The target is the protein known as ATP synthase subunits region ORF 7, or possibly one domain of it. The site is mostly a surface of β-strands, with adjoining loops and a little helix, and the binder is an antibody Fv.

Target sequence: MLRLGASVGVHQGSRILFSDFADGGQMWTGNGPREYRLDVTFPEPFTRTPAVTVGLSMWDMDHKTNSRMDIGAENITPQGFQIVFKTWGDTRIARVRADWLAIGSVRDDEDWEIE

Starting design: VH: QVQLLESGAELARPGASVKLSCKASGYTFTDYDMQWVRQRPGQGLEWIGAIDAQNGGTRYSQKFKGKATLTADTSSSTASMQLSSLASEDSAVYYCARMEYERSYWGQGTSVTVSS VL: DIQMTQSPSSLSASLGGKVTITCKANQDIGKNIAWYQHKPGKGPRLLIYYSSKLASGISSRFSGSGSGRDYSFSISNLEPEDAATYYCLQYYGLIRTFGGGTKLEIK

Co-folded model of the target and the binder:
Amino acid sequence: MLRLGASVGVHQGSRILFSDFADGGQMWTGNGPREYRLDVTFPEPFTRTPAVTVGLSMWDMDHKTNSRMDIGAENITPQGFQIVFKTWGDTRIARVRADWLAIGSVRDDEDWEIE
Amino acid sequence: QVQLLESGAELARPGASVKLSCKASGYTFTDYDMQWVRQRPGQGLEWIGAIDAQNGGTRYSQKFKGKATLTADTSSSTASMQLSSLASEDSAVYYCARMEYERSYWGQGTSVTVSS
Amino acid sequence: DIQMTQSPSSLSASLGGKVTITCKANQDIGKNIAWYQHKPGKGPRLLIYYSSKLASGISSRFSGSGSGRDYSFSISNLEPEDAATYYCLQYYGLIRTFGGGTKLEIK
């Protein structure tokens, strides 16, 4: 457990975003601008919009093309956010895994009656 | 191959509750959200909500907050939706779906009939 | 929730013709829109995603375009099996929204 002070919470996770070599998906078979979007829903919401970071923890790419990967978090709310992964050009990506971390305010029961 | 098998048709009285299920196979259940959609007779598709099968987090369209409750049981690879305080306008076909960015998989639909 | 206004609500067209359906979002959703086909007794079928990209196995007779708030979907060289109801779906945020649907009849 990470303790950051009173009323601060952390949510984190890890997800395979796609397996497009195996599935014949556009990250492997396509070209040009391509985007994959994954919804992340927090099991318990923050009280205010959290800070979120997303990073790649594994990527499996074709050795014959340039590596082009852009990952980030979008539409961040107290309830969740979206992981957005982008590529472009002739890049061919078999699969990726992303890790993410969200840090923000949570409600303490003793603070329930705050005015 | 991905399959979503929904529970059988439901007949209910106004004010009752029903629980619909969706059993997933052919993929790792906890890797993907399960989404729910309904269609009332003669009406369009309505998105109800989604559940993160890994952590149990839920999100709902505003219309279905308080009406629908989504759960997931990872041990049985089954997503469920409970519909509460049923009224005649809740008579519809209900679908579970895995609605990914570039592909989608749908259950066969479950008919719910609320009779007066 | 983001609202999607789809038009027309119904239309009728001849075999071999072309039809165009539109959706308008009440806020900027970029290219985060999909188009679905739905026939009675079957689950919906994804046709177009990211405004203009064909889903796997979908005929190039289907096309889509648009960005920002205004989107179009077209079917060319209409075939009898194209008789169905068509929906746009926005997926910009965590809450999805379908358009109201367009029922297509083939004369």

Numbering is sequential along each chain. Every structure and binding outcome here is a prediction, with no experimental measurement behind it. The baseline is the best design so far.

## Round 1

Q: True or false: heavy-chain T58A would outperform the baseline?

A: False, the two are predicted to tie. Threonine and alanine both merely graze target T41, so little is at stake. The baseline stays.

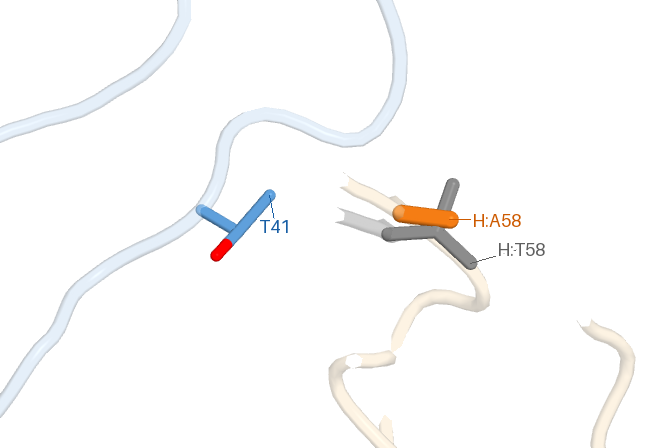
Heavy-chain T58A beside target T41, with the old side chain gray, the new one orange and the target blue. These views use one predicted model apiece and draw its polar contacts as dashes; only those that persist from model to model count as bonds in the text.

## Round 2

Q: What happens with heavy-chain D52K and E102N plus light-chain K53Y?

A: Predicted binding weakens. Heavy-chain 52 trades its salt bridge with target R15 for a hydrogen bond to the D39 backbone and contact with V40 and T41. The other two mutations lose hydrogen bonds to the target backbone at Q26 and P33. The losses seem to outweigh the gains, and nothing is kept.

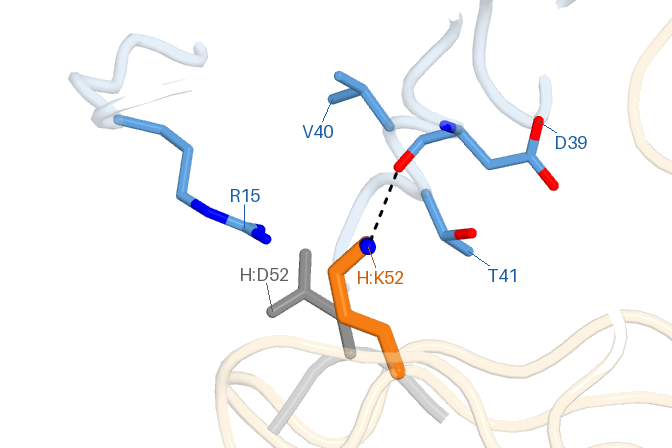
Heavy-chain D52K with target R15, D39, V40 and T41.

## Round 3

Q: What do heavy-chain G57S and light-chain L94V do to affinity?

A: They sharply reduce predicted affinity, leaving no reliable bound structure. Light-chain L94 rests against target D39 and G80, which valine may be too short to reach, while serine may crowd the glycine's spot. Either could be responsible.

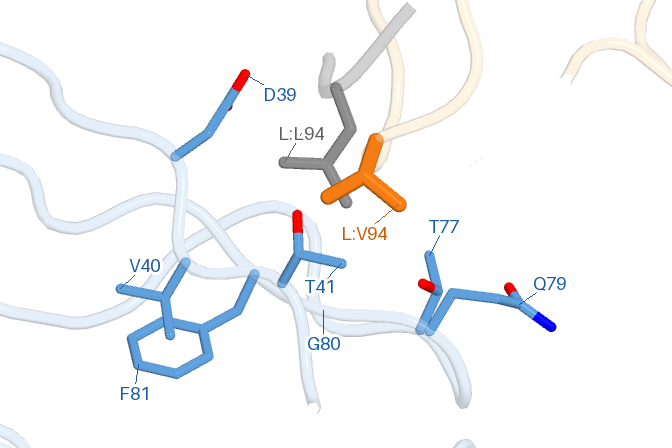
Light-chain L94V near target D39, Q79 and G80.

## Round 4

Q: What is the net effect of light-chain Y49N and Y50D?

A: A large predicted loss, with no dependable placement on the target. Light-chain Y49 only brushes target Q26, but its neighbor Y50 lies against target E35 and hydrogen-bonds to it. Aspartate would remove that ring and plausibly repel the glutamate.

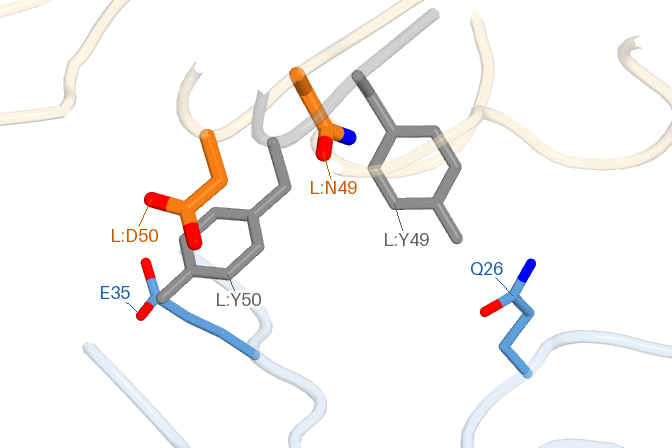
Light-chain Y49N and Y50D with target Q26 and E35.

## Round 5

Q: Would we regret ordering heavy-chain G57I?

A: Probably; modelled binding is far worse and the docking uncertain. The glycine skims target T41, F42 and P43. Both variants replacing it fare badly, suggesting that there is little room here or that the loop needs glycine's flexibility.

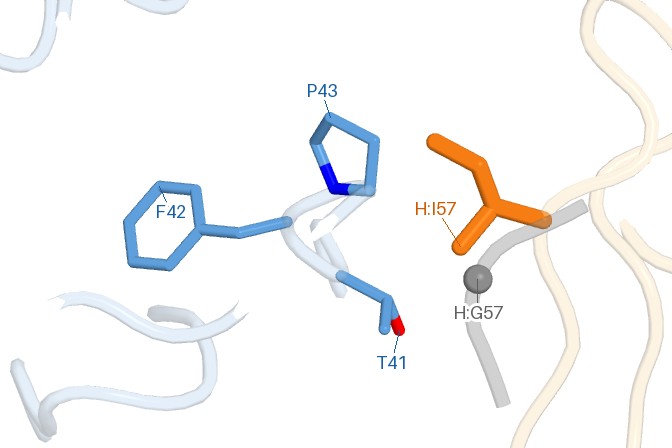
Heavy-chain G57I beside target T41, F42 and P43.

## Round 6

Q: True or false: heavy-chain R59F with light-chain L94I would beat the baseline?

A: False, it is predicted to fall far short, without a convincing complex. Heavy-chain R59 forms a salt bridge with target D39 and a hydrogen bond with T41; phenylalanine can make neither. Reshaping light-chain L94 may also contribute.

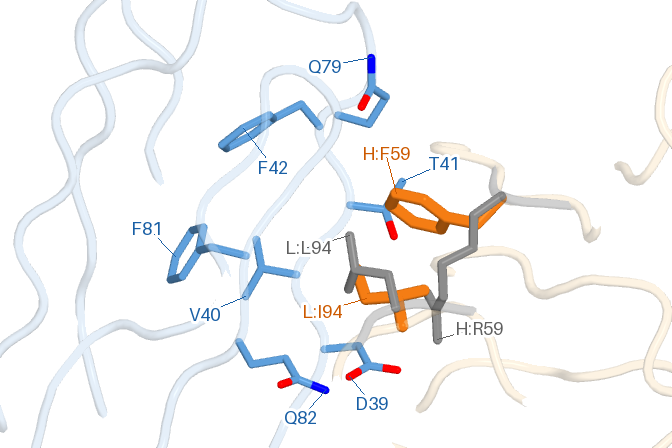
Heavy-chain R59F and light-chain L94I, overlaid on the baseline pose near target D39 and T41.

## Round 7

Q: What happens if we go with light-chain Y49W?

A: Nothing really; predicted binding is roughly unchanged. The larger ring at this framework position settles against target Q26, and heavy-chain E102 gains contact with target Y36. Extra contact need not pay, and the tyrosine stays.

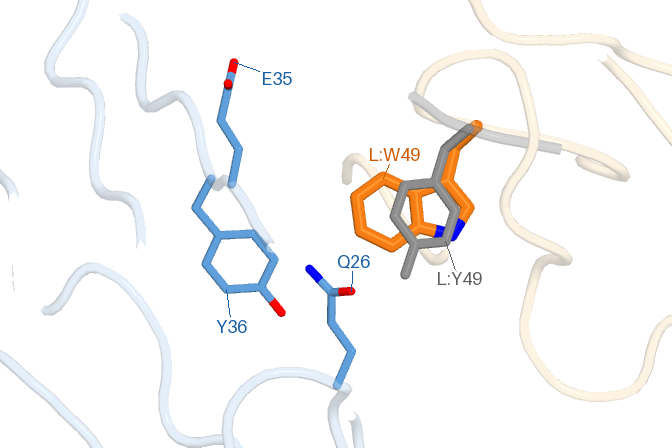
Light-chain Y49W with target Q26, E35 and Y36.

## Round 8

Q: What do light-chain N32S, G93L and R96G do to affinity?

A: They greatly reduce computed affinity, and no trustworthy structure emerges. The original residues supply, respectively, a hydrogen bond to target R37, a backbone hydrogen bond to Q82 and a salt bridge to D39. Glycine cannot keep that bridge, though all three mutations may matter.

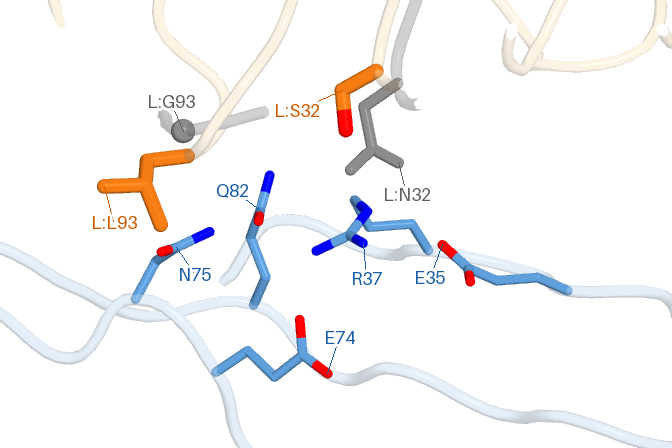
Light-chain G93L and N32S, overlaid on the baseline pose near target R37, N75 and Q82.

## Round 9

Q: What is the net effect of heavy-chain R59K and Y101W?

A: A large loss in predicted binding, with the complex unresolved. Heavy-chain Y101, in CDR-H3, fits against target E35 and Y36 and hydrogen-bonds to the E35 backbone. Tryptophan may not fit there, or lysine may miss arginine's joint hold on target D39 and T41.

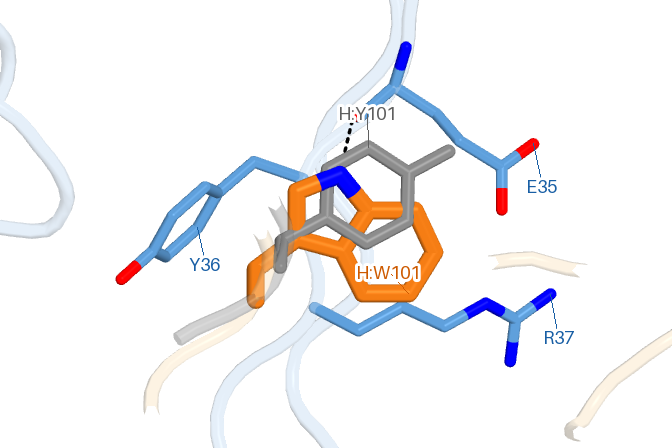
Heavy-chain Y101W with target E35, Y36 and R37.

## Round 10

Q: Would we regret ordering heavy-chain Y32N?

A: Not really; expected binding is about the same. The tyrosine has no lasting target contact, and asparagine only grazes R15 and Y36. Heavy-chain Y101 gains hydrogen bonds while light-chain N32 loses its bond to target R37, perhaps an even trade. The baseline stands.

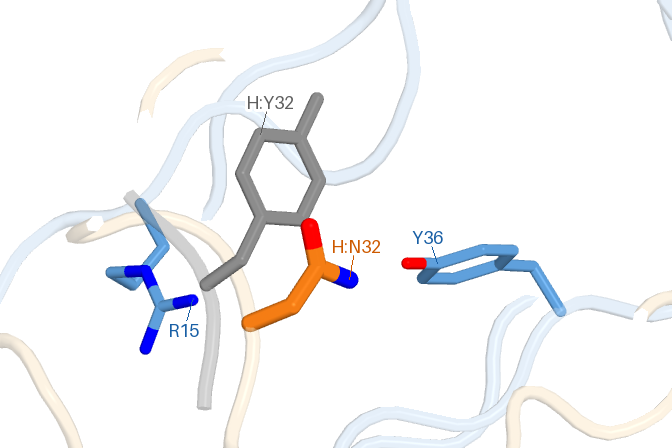
Heavy-chain Y32N near target R15 and Y36.

## Round 11

Q: True or false: heavy-chain D33H and T58L with light-chain Y49H would outperform the baseline?

A: False, the prediction is a tie. Heavy-chain H33 removes a negative charge near target D39, nestles against D39 through T41 and hydrogen-bonds to T41. The other two positions contribute little contact. Hydrogen bonds from heavy-chain D31 and light-chain N32 disappear, possibly offsetting the gain. Nothing is carried forward.

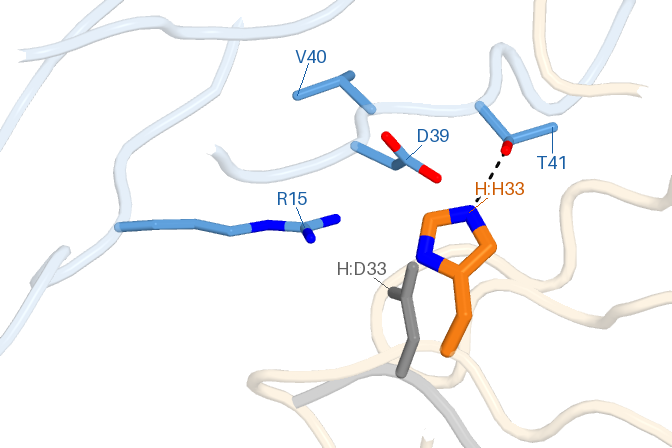
Heavy-chain D33H with target R15, D39, V40 and T41.

## Round 12

Q: What happens with heavy-chain D52Q and Y101R plus light-chain Y92P?

A: Predicted binding gets much weaker, with no clear bound arrangement. The mutations remove the charge paired with target R15, the ring against E35 and Y36, and the ring against N75. We cannot apportion the blame.

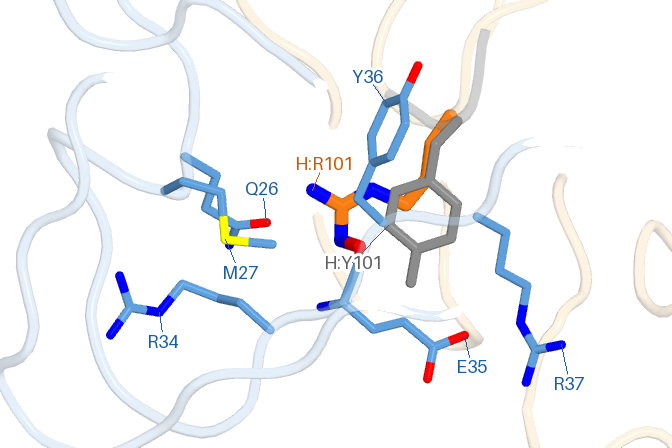
Heavy-chain Y101R near target E35, Y36 and R37.

## Round 13

Q: What does light-chain G93H do to affinity?

A: It raises predicted affinity. This CDR-L3 position gives up a backbone hydrogen bond to target Q82 and lays histidine against N75, while light-chain Y91 gains contact with target R37. The added packing probably explains the gain. This becomes the baseline.

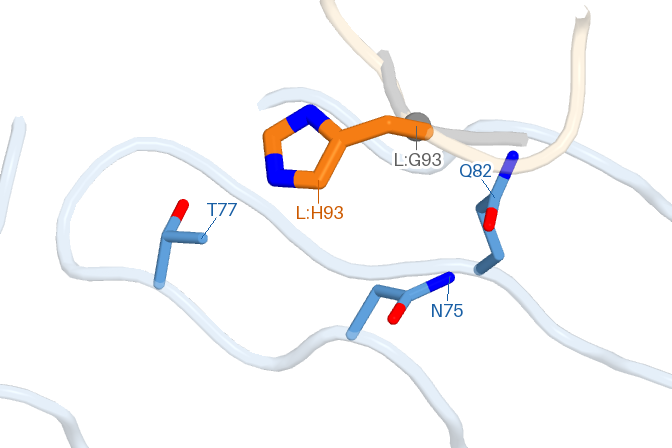
Light-chain G93H with target N75, T77 and Q82.

## Round 14

Q: What is the net effect of heavy-chain T58W and light-chain R96K?

A: A net gain in predicted binding, and both are kept. Tryptophan still only skims target T41, and lysine preserves the salt bridge to D39. Heavy-chain E102 no longer sits near the like-charged target D20, which may help, but the mutated residues' own contacts do not explain the result.

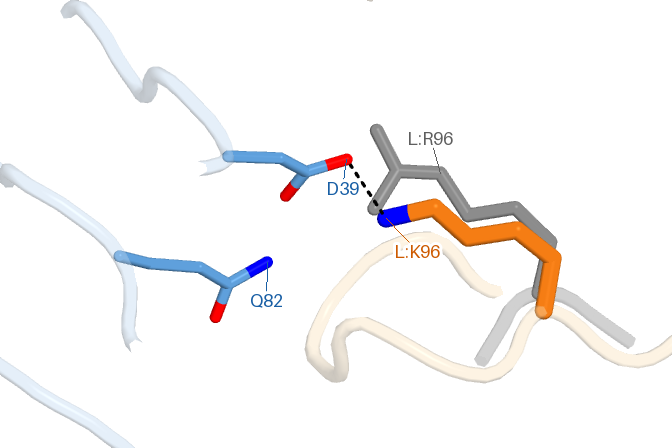
Light-chain R96K with target D39 and Q82.

## Round 15

Q: Would we regret ordering light-chain K96N?

A: Probably; modelled binding gets far worse. Neutral, shorter asparagine loses the salt bridge to target D39, and a new bridge from heavy-chain R103 to target D23 does not compensate. This single mutation argues strongly for a positive charge here, so lysine stays.

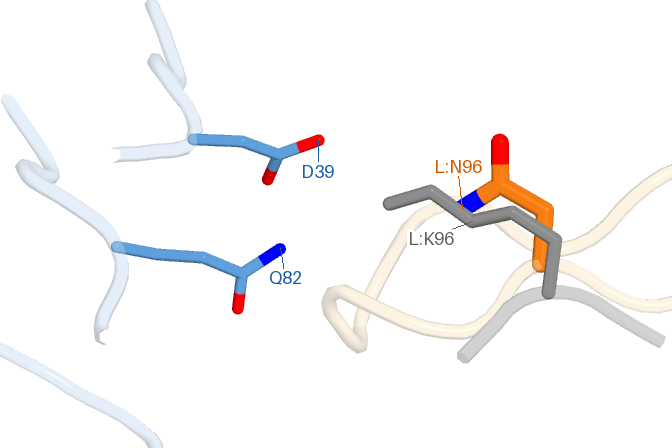
Light-chain K96N with target D39 and Q82.

## Round 16

Q: True or false: light-chain Y92N would outperform the baseline?

A: False, it is predicted to underperform. The tyrosine leans on target N75 while its backbone hydrogen-bonds to R37, N75 and Q82. Asparagine retains only the backbone bond to N75, which likely accounts for the drop.

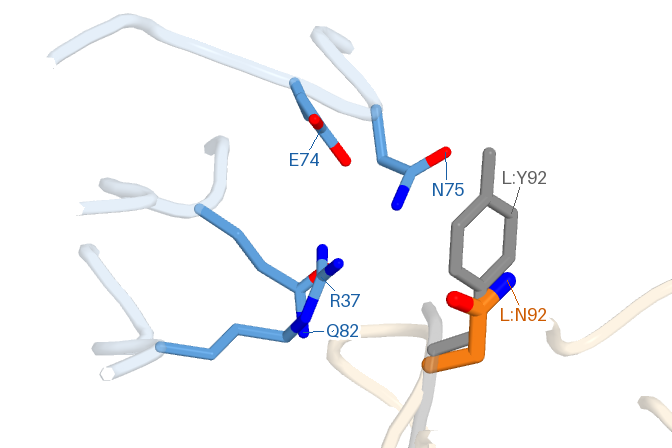
Light-chain Y92N with target R37, N75 and Q82.

## Round 17

Q: What happens if we pair light-chain K53V with Y92N?

A: Predicted binding is weaker than the baseline's. Valine sits more snugly against target Q26 than lysine does, but light-chain N92 again keeps only its backbone bond to target N75. Neither mutation is kept.

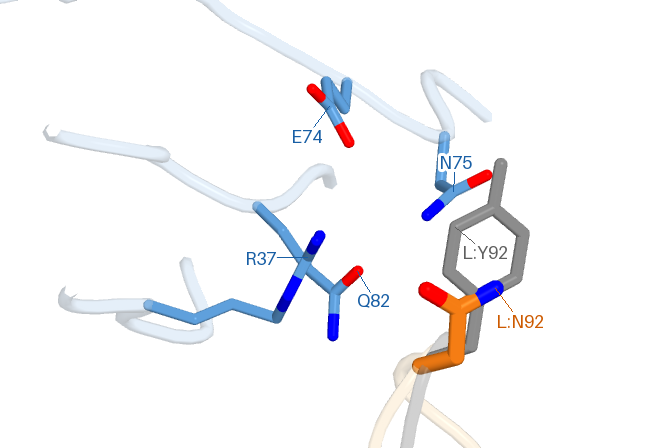
Light-chain Y92N near target R37, E74, N75 and Q82.

## Round 18

Q: What do light-chain Y50W, Y92N and H93G do to affinity?

A: They raise predicted affinity, and all are kept. Light-chain W50 spreads across target P33, R34 and E35 and hydrogen-bonds to E35. Light-chain N92 hydrogen-bonds to target N75, and the restored glycine regains its backbone bond to Q82. The broader ring may drive the gain, or asparagine may suit a glycine neighbor; no variant separates these explanations.

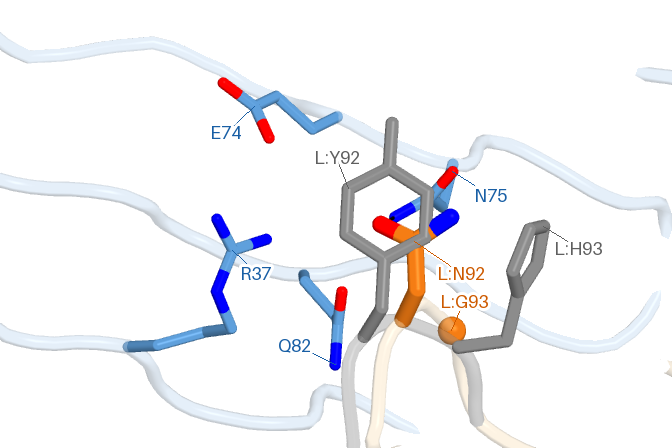
Light-chain Y92N and H93G with target R37, N75 and Q82.

## What the target wants

The best design carries heavy-chain T58W and light-chain Y50W, Y92N and R96K, and is predicted to bind far better than the start.

Final design: VH: QVQLLESGAELARPGASVKLSCKASGYTFTDYDMQWVRQRPGQGLEWIGAIDAQNGGWRYSQKFKGKATLTADTSSSTASMQLSSLASEDSAVYYCARMEYERSYWGQGTSVTVSS VL: DIQMTQSPSSLSASLGGKVTITCKANQDIGKNIAWYQHKPGKGPRLLIYWSSKLASGISSRFSGSGSGRDYSFSISNLEPEDAATYYCLQYNGLIKTFGGGTKLEIK

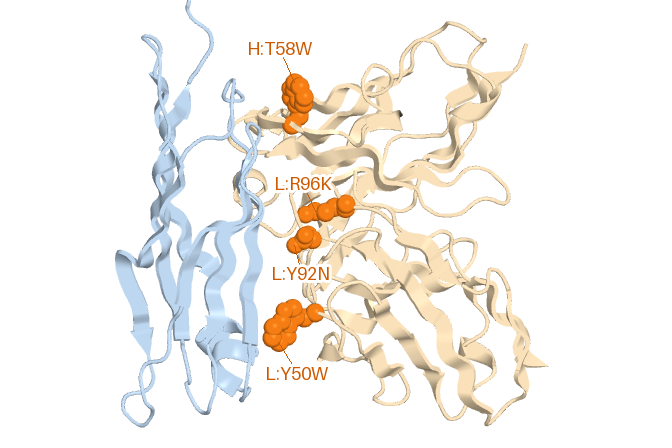
The final complex, with the target pale blue, the binder pale orange and side chains that differ from the start as orange spheres.

The predictions favor positive charge facing target D39: lysine or arginine at light-chain 96 and, on less direct evidence, arginine at heavy-chain 59, with light-chain L94 packed alongside. They favor aromatic rings along target P33 to R37, supplied by light-chain W50 and heavy-chain Y101. Near target N75 and Q82, light-chain 92 and 93 are best chosen together: tyrosine with histidine does well, as does asparagine with glycine when light-chain W50 is present.

Heavy-chain 58 tolerates small and large side chains. The predictions disfavor bulk at heavy-chain G57, losing the charge at light-chain 96, and light-chain N92 beside H93. An acid facing target E35 and replacements for heavy-chain Y101 or light-chain L94 also look risky, though these appear only alongside other mutations.